Scientist: How does an antibody grip a site that mixes greasy helical side chains, charged groups and a chain end with exposed backbone? The target is a carrier domain-containing protein from Yersiniaceae.

Target: MALLSLDALTEIIRHYFISSDKSLPEAFNVDTDLFSSGLLDSLNTVEFVIYLEETLNKEIHIGDFSISAIKNINSVYDSYILEQAEG

Starting Fv: VH: QVQLVQSGAEVKKPGSSVKVSCKASGYTLTVSTTHWVRQAPGQGLEWIGYIITNPGFTEYNQNFKDKATITADESTNTAYMELSSLRSEDTAFYFCARVDATSEYWGQGTTVTVSS VL: DIQLTQSPSSLSASVGDRVTMSCKSSQSSSNKPRWSRLIAWYQQKPGKAPKLLIYWGSRLGSGVPSRFSGSGSGTDFTLTISSLQPEDIATYYCHQNYTGSTFGGGTKLEIK

Predicted structure:
């Protein structure tokens, strides 16, 4: 179990938004657009990125944060779990 | 340094149940996934399932959905795996492993022997 | 339901040899390159817990010697030991967790 799984990341992020008093869309999944769904906006995006850096381990720096990298859970996984493997 | 210490060896009769513990010490990760893996004597590794200790979400290998129950107690930093309706083919070493995005720690293994 | 098939099931080689072993996935998930990044390789010595060698397809685990490397894409993945050492006697497992979690059947490596 060398990697945090996509399913595990999904549940971690689901928990983050529920704990932040957000209502999840009924079909919340790995492709849900986190901005158009209302879960992220210009006010809370930095807090979410800081949460991801803390949660995914400080050795995985998310300092080159990009809006496209956090568009949905798939993008987070691609950018911050899988992209680490390519170096 | 994180260490995972599992409970001791168990000898059980068919039809009974067993609960194996996996305690982390050294420091507490904010979020981690605890996996359970078994290995029958002379055989390969077989994934059983995992739990994310906060919020307690679990996922199981289809072959273990009616066999294993994985739980955790965040206050003691301990995960548990209970095996029900034990059969001789459940005789194996059982390992726990904690993982995050870059780090992985394994317990020492727990022998479960099922015999009449 | 992804299956990982490892070959050969056992392998014998001499110290200093270049050793390769194969892991094949039953399917390529959604034809995306990130599937290849989800393959990990584990080393297990008798009586011990598995040890992570390669994660995210090609990255070395902590303290793993540089003689180990992982490569591959699509459905075909390879673990390579560039110069076999006596301490490399072990069974090697490939692993994926893109959907579910799966170990390959293992390749047992012995020294001649």
């Amino acid at each position: 179990m060398a990697l945090l799984s996509l399913d595990a990341l999904t549940e971690i992020i689901r928990h983050y938004f529920i704990s932040s008093d957000k209502s999840l869309p009924e079909a919340f999944n790995v492709d849900t657009d986190l901005f158009s769904s209302g879960l992220l906006d210009s006010l809370n995006t930095v807090e979410f990125v800081i949460y991801l850096e803390e949660t995914l381990n400080k050795e995985i720096h998310i300092g080159d944060f990009s809006i496209s990298a956090i568009k949905n859970i798939n993008s987070v996984y691609d950018s911050y779990i899988l992209e680490q493997a390519e170096g | 340094q994180v260490q995972l210490v599992q409970s001791g060896a168990e000898v059980k009769k068919p039809g009974s149940s067993v609960k194996v513990s996996c305690k982390a010490s050294g420091y507490t990760l904010t979020v981690s996934t605890t996996h359970w893996v078994r290995q029958a004597p002379g055989q390969g590794l077989e994934w059983i399932g995992y739990i994310i200790t906060n919020p307690g979400f679990t996922e199981y290998n289809q072959n273990f959905k009616d066999k294993a129950t994985i739980t955790a107690d965040e206050s003691t930093n301990t995960a548990y795996m209970e095996l029900s309706s034990l059969r001789s083919e459940d005789t194996a070493f059982y390992f726990c492993a904690r993982v995050d995005a870059t780090s992985e720690y394994w317990g020492q293994g727990t022998t479960v022997t099922v015999s009449s | 339901d992804i299956q990982l098939t490892q070959s050969p099931s056992s392998l014998s080689a001499s110290v200093g040899d270049r050793v390769t072993m194969s892991c094949k996935s039953s399917q390529s998930s959604s034809n995306k390159p990130r599937w290849s990044r989800l393959i990990a390789w584990y080393q297990q010595k008798p009586g011990k817990a598995p040890k992570l060698l390669i994660y995210w397809g090609s990255r070395l685990g902590s303290g793993v010697p540089s003689r180990f490397s992982g490569s591959g894409s699509g459905t075909d993945f390879t673990l390579t030991i560039s110069s076999l050492q006596p301490e490399d006697i072990a069974t090697y497992y490939c692993h994926q967790n893109y959907t579910g979690s799966t170990f390959g059947g293992g390749t047992k490596l012995e020294i001649k």

Colleague: It needs both nonpolar packing and well-placed polar partners. All structures and binding changes here are computed, not measured. Numbering runs sequentially along each chain; HC and LC mark the binder's heavy and light chains, and unmarked residues are the target's.

Scientist: HC Glu104 hydrogen-bonds to the Ala2 backbone, while LC Arg37 contacts Leu82 and Ala85 and salt-bridges Glu86. What do HC glutamate 104 to aspartate and LC arginine 37 to lysine do?

Colleague: Predicted affinity is essentially unchanged, so the start remains the incumbent. The aspartate bonds to the Met1 backbone instead, and the lysine keeps the salt bridge. Preserving both charges may suffice.

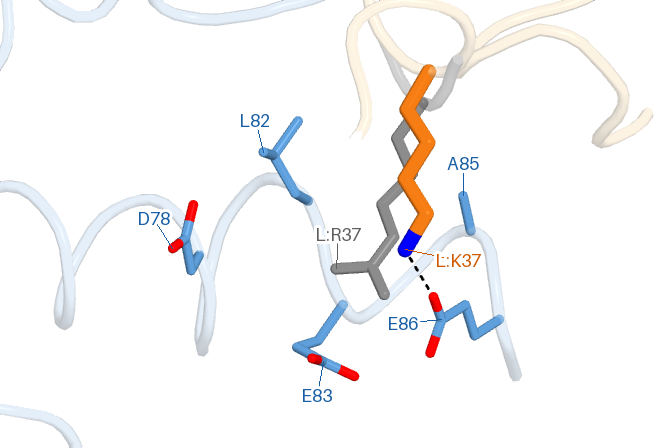
LC arginine 37 to lysine near Leu82, Ala85 and Glu86, with the old side chain gray, the new orange and the target blue. Dashes in these pictures mark polar contacts in a single prediction; only those that persist from model to model count as bonds in the text.

Scientist: HC Thr33 grazes Leu4 and Ala8. Is threonine 33 to isoleucine an upgrade or a downgrade?

Colleague: A predicted upgrade, and the new incumbent. Isoleucine also brushes Ile12, and probably suits this greasy patch better than a hydroxyl. HC Glu104 and LC Leu52 gain contacts with Leu3.

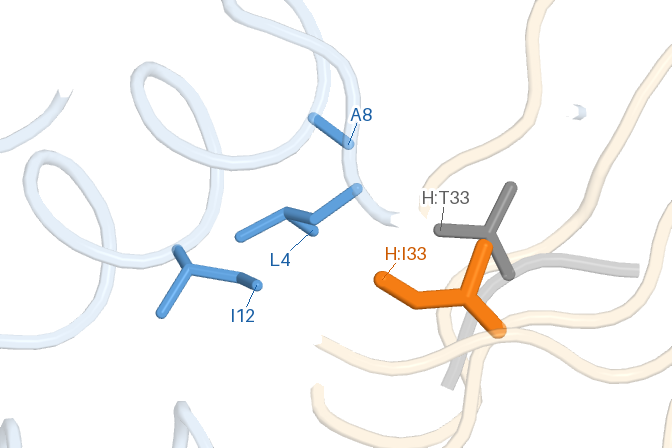
HC threonine 33 to isoleucine near Leu4, Ala8 and Ile12.

Scientist: HC Ala101 rests against Leu56, and LC Tyr55 against Leu3. True or false: HC alanine 101 to valine with LC tyrosine 55 to lysine weakens binding.

Colleague: True, greatly, in the prediction. No reliable complex emerges. Crowding or a charge beside Leu3 could be responsible.

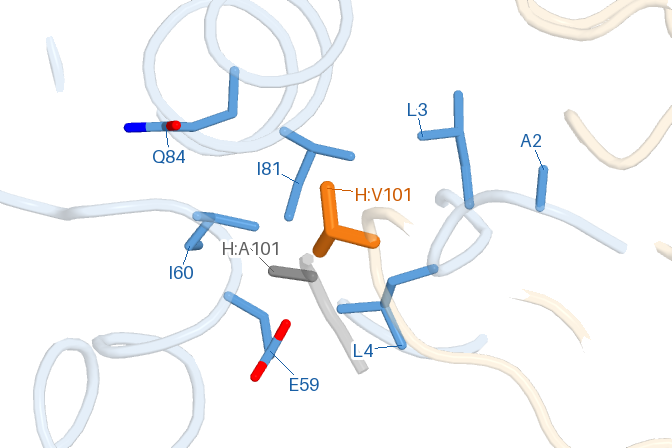
HC alanine 101 to valine near Leu3, Leu4 and Ile81.

Scientist: HC Asn54 just reaches His15. Does asparagine 54 to tyrosine, paired with that same HC alanine 101 to valine, beat the incumbent?

Colleague: No, predicted binding is far poorer, with no trustworthy pose. Both mutations add bulk, and either might not fit.

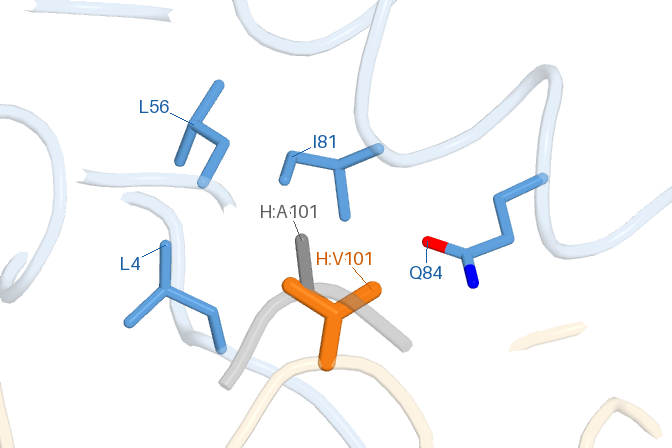
HC alanine 101 to valine near Leu4 and Leu56.

Scientist: HC Asp100 bonds to Asn57 and pairs backbone to backbone with Leu4. Evaluate HC aspartate 100 to lysine with LC tyrosine 55 to phenylalanine, beside Leu3.

Colleague: Predicted affinity drops sharply, and the pose is uncertain. Reversing the charge may disturb the Asn57 bond, though the missing tyrosine hydroxyl could also matter.

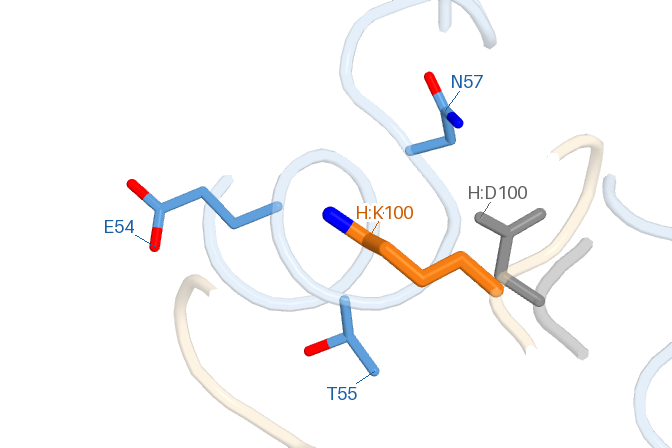
HC aspartate 100 to lysine near Glu54, Thr55 and Asn57.

Scientist: HC Val31 contacts Ile12 and Thr55; HC Glu104 bonds to the Ala2 and Leu3 backbone. Upgrade or downgrade for valine 31 to threonine with glutamate 104 to threonine?

Colleague: A large predicted downgrade, without a dependable pose. One mutation makes a greasy contact polar, and the other removes a carboxylate suited to backbone NH groups. Either could hurt.

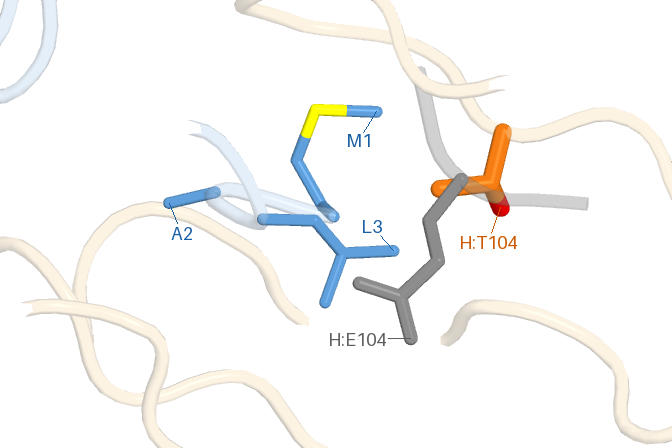
HC glutamate 104 to threonine near Met1, Ala2 and Leu3.

Scientist: HC Tyr50 lies against Ala8, and HC Asp100 against Asn57. True or false: tyrosine 50 to isoleucine with aspartate 100 to leucine binds less well.

Colleague: True, predicted binding is much weaker and the docking unresolved. Leucine cannot replace the side-chain hydrogen bond, but losing the aromatic ring may contribute too.

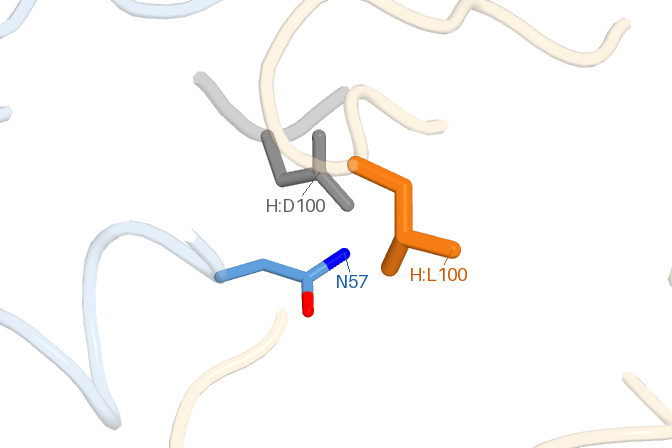
HC aspartate 100 to leucine near Asn57, with the variant laid onto the earlier design's pose.

Scientist: HC Ala97 and LC His95 both touch Met1. Do HC alanine 97 to histidine and LC histidine 95 to tyrosine make a better binder?

Colleague: No, a far poorer one is predicted, with no settled pose. Two larger residues may overfill the methionine's pocket between the chains.

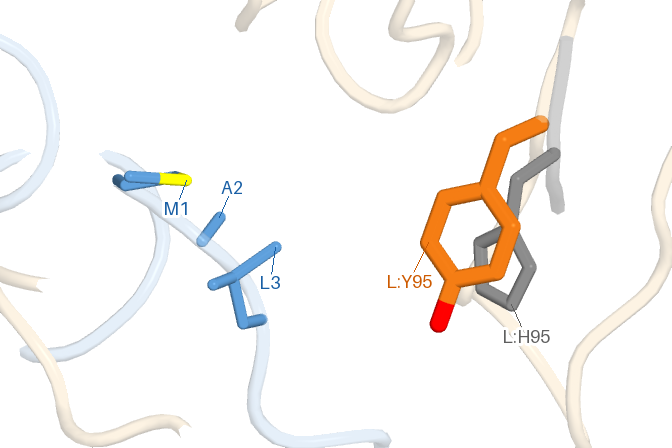
LC histidine 95 to tyrosine near Met1, Ala2 and Leu3.

Scientist: LC Asn97 bonds to the Met1 backbone and touches Ser5. How does asparagine 97 to proline affect affinity?

Colleague: Predicted affinity falls steeply, leaving no credible pose. Proline cannot donate a hydrogen bond and may also distort the loop.

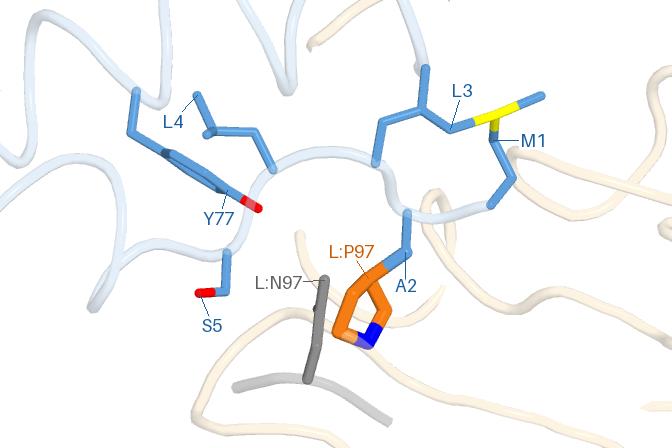
LC asparagine 97 to proline near Met1, Ala2 and Ser5.

Scientist: Is LC tyrosine 55 to lysine alone, at the Leu3 contact, an upgrade or a downgrade?

Colleague: A severe predicted downgrade, with the docking unclear. Leu3 probably favors a ring over a flexible, charged neighbor. This mutation could account for its earlier pairing's loss without HC Val101.

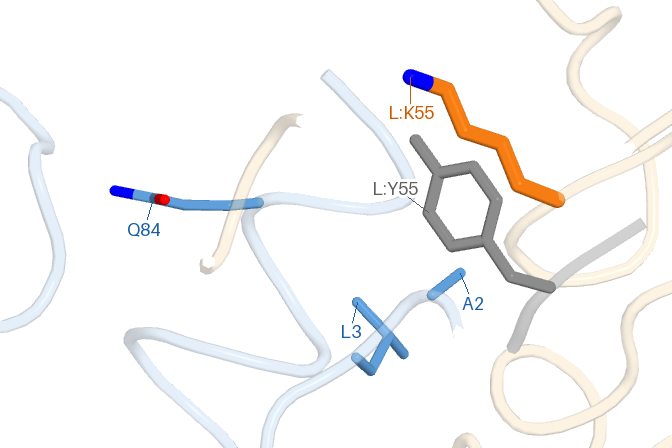
LC tyrosine 55 to lysine near Ala2, Leu3 and Gln84.

Scientist: HC Glu59 sits near the like-charged Asp7, and HC Ser103 skims Leu3. True or false: glutamate 59 to glycine with serine 103 to glycine weakens binding.

Colleague: True, predicted binding is far weaker, with no convincing complex. Removing repulsion ought to help, so the contacts don't explain it. Two glycines may loosen the loops.

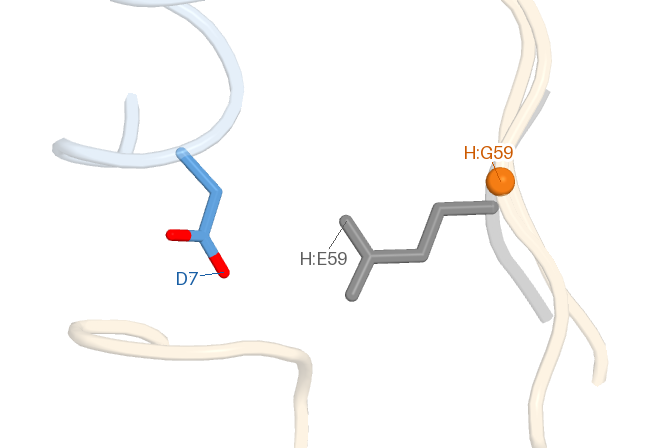
HC glutamate 59 to glycine near Asp7.

Scientist: HC Thr102 lightly touches Leu3 and Asn57, and HC Glu104 holds the target's backbone. Does threonine 102 to serine with glutamate 104 to leucine beat the incumbent?

Colleague: No, it is predicted to be much poorer and lacks a reliable pose. I suspect the lost carboxylate, since the aspartate variant held up, but neither mutation is isolated.

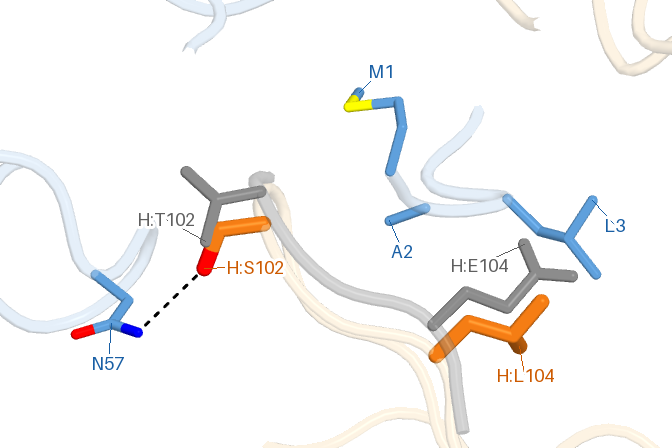
HC threonine 102 to serine and glutamate 104 to leucine near Met1, Ala2, Leu3 and Asn57.

Scientist: HC Val31 meets Ile12 and Thr55, while HC His35 contacts Met1 and bonds to its backbone. Evaluate valine 31 to asparagine with histidine 35 to valine.

Colleague: Expected affinity decreases greatly, and the pose is doubtful. An amide may suit Ile12 poorly, and valine's side chain cannot hydrogen-bond.

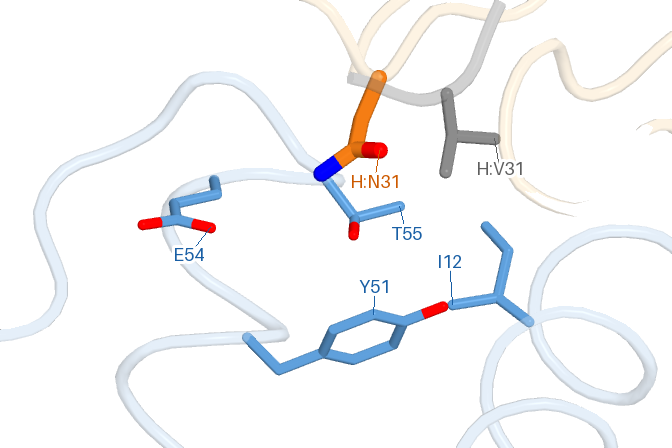
HC valine 31 to asparagine near Ile12, Tyr51 and Thr55.

Scientist: HC Pro55 leans on His15, and HC Thr102 grazes Leu3 and Asn57. Upgrade or downgrade for proline 55 to asparagine with threonine 102 to tyrosine?

Colleague: A large predicted upgrade, and the new incumbent. Asparagine keeps the His15 contact, while tyrosine lies against Lys58 and bonds to the Tyr80 backbone. HC Ile33 also settles against Leu4 and Ala8, though HC Ile52 leaves Ala8. The tyrosine's reach is a plausible explanation, but credit belongs to the pair.

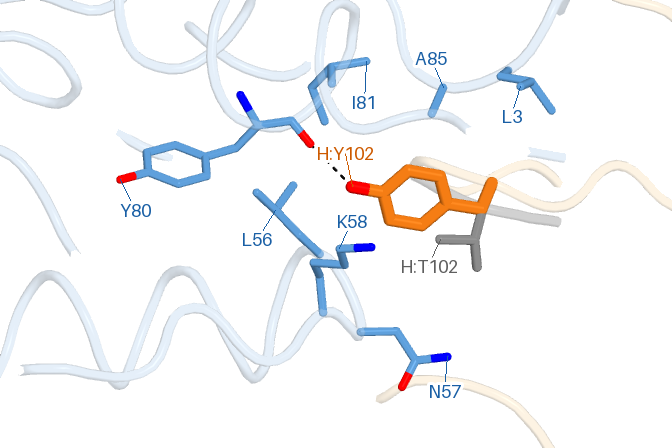
HC threonine 102 to tyrosine near Asn57, Lys58 and Tyr80.

Scientist: LC Arg37 now contacts only Leu82. True or false: arginine 37 to methionine binds less well.

Colleague: False, predicted binding is about equal, and the incumbent stays. Methionine makes no lasting contact, and LC Arg34 and LC Asn97 each lose an interaction. As lysine was also tolerated, this position seems peripheral.

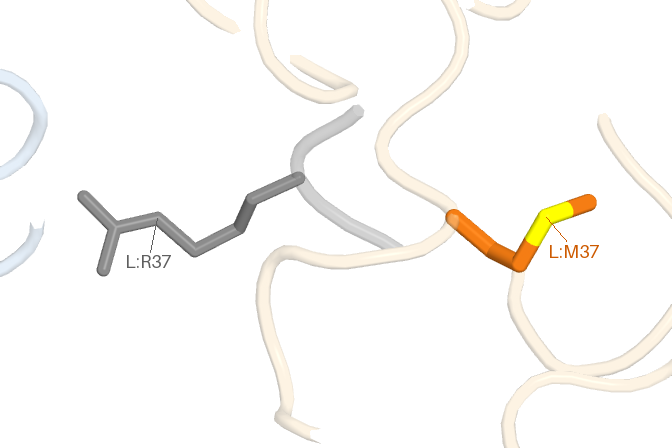
LC arginine 37 to methionine, with the old binder laid onto the new pose and no target residue close enough to draw.

Scientist: Neither HC Thr30 nor LC Lys32 touches the target consistently. Do HC threonine 30 to proline and LC lysine 32 to serine make a better binder?

Colleague: Yes, in the prediction, and this becomes the incumbent. Proline only brushes Glu54 and serine makes no stable contact, so contacts explain little. Proline might stiffen its loop.

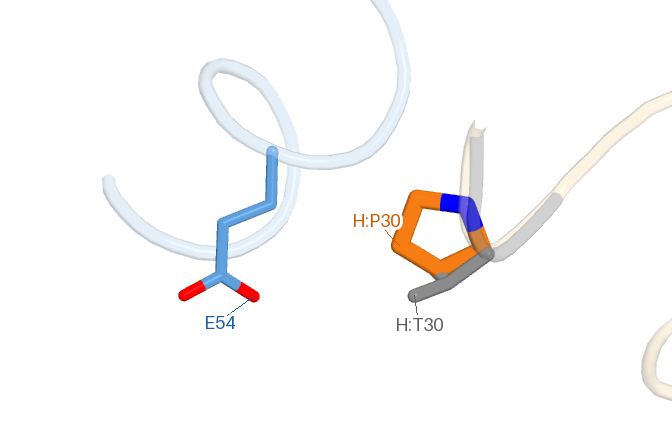
HC threonine 30 to proline near Glu54.

Scientist: HC Asn54 skims His15 and Tyr51. What does asparagine 54 to tyrosine do alone?

Colleague: Predicted affinity decreases sharply, although tyrosine packs against His15 and hydrogen-bonds to Tyr51. Those contacts don't explain the loss; the ring may strain the loop. Its earlier pairing therefore doesn't convict HC Val101 either.

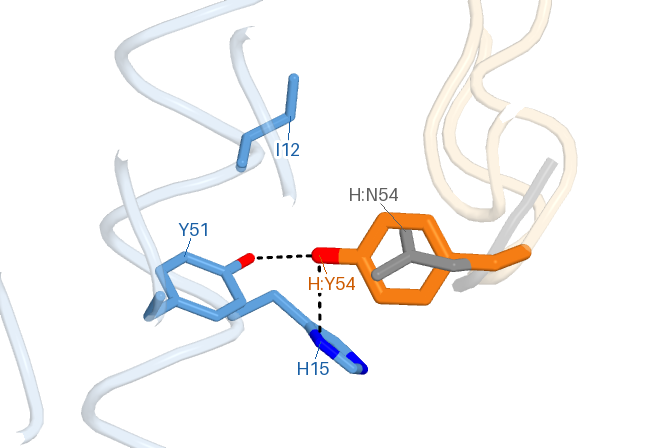
HC asparagine 54 to tyrosine near Ile12, His15 and Tyr51.

Scientist: Which design is best overall?

Colleague: The one carrying HC Pro30, Ile33, Asn55 and Tyr102 with LC Ser32. It is confidently modelled and predicted to bind far better than the start.

Final Fv: VH: QVQLVQSGAEVKKPGSSVKVSCKASGYTLPVSITHWVRQAPGQGLEWIGYIITNNGFTEYNQNFKDKATITADESTNTAYMELSSLRSEDTAFYFCARVDAYSEYWGQGTTVTVSS VL: DIQLTQSPSSLSASVGDRVTMSCKSSQSSSNSPRWSRLIAWYQQKPGKAPKLLIYWGSRLGSGVPSRFSGSGSGTDFTLTISSLQPEDIATYYCHQNYTGSTFGGGTKLEIK

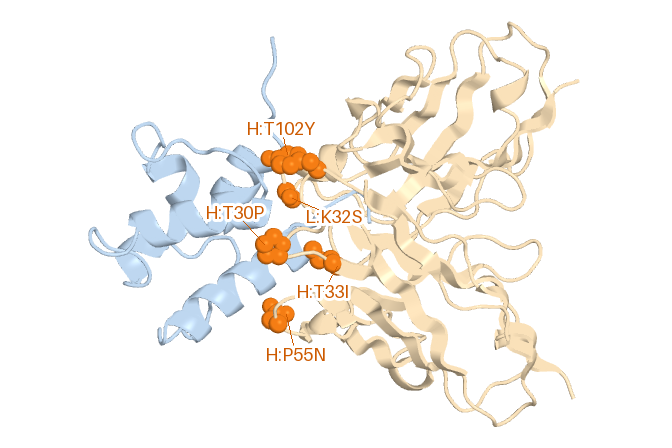
The final complex, with the target pale blue, the binder pale orange and the side chains differing from the start as orange spheres.

Scientist: So what does this target want?

Colleague: The predictions favor cradling its N-terminus between the chains. HC His35, HC Trp106, LC His95 and LC Phe103 surround Met1, while LC Tyr55 and Trp56 cover Leu3. HC Asp100, HC Glu104 and LC Asn97 hydrogen-bond to the backbone.

Farther out, they favor nonpolar HC Val31 and Ile33 against the Leu4, Ala8 and Ile12 patch, HC Tyr102 reaching Lys58 and Tyr80, and positive LC Arg34 pairing with Asp78.

They disfavor lysine at LC 55, proline at LC 97 and tyrosine at HC 54. Crowding Met1, adding loop glycines or removing the carboxylates at HC 100 and 104 also looks risky, though that evidence comes only from paired mutations.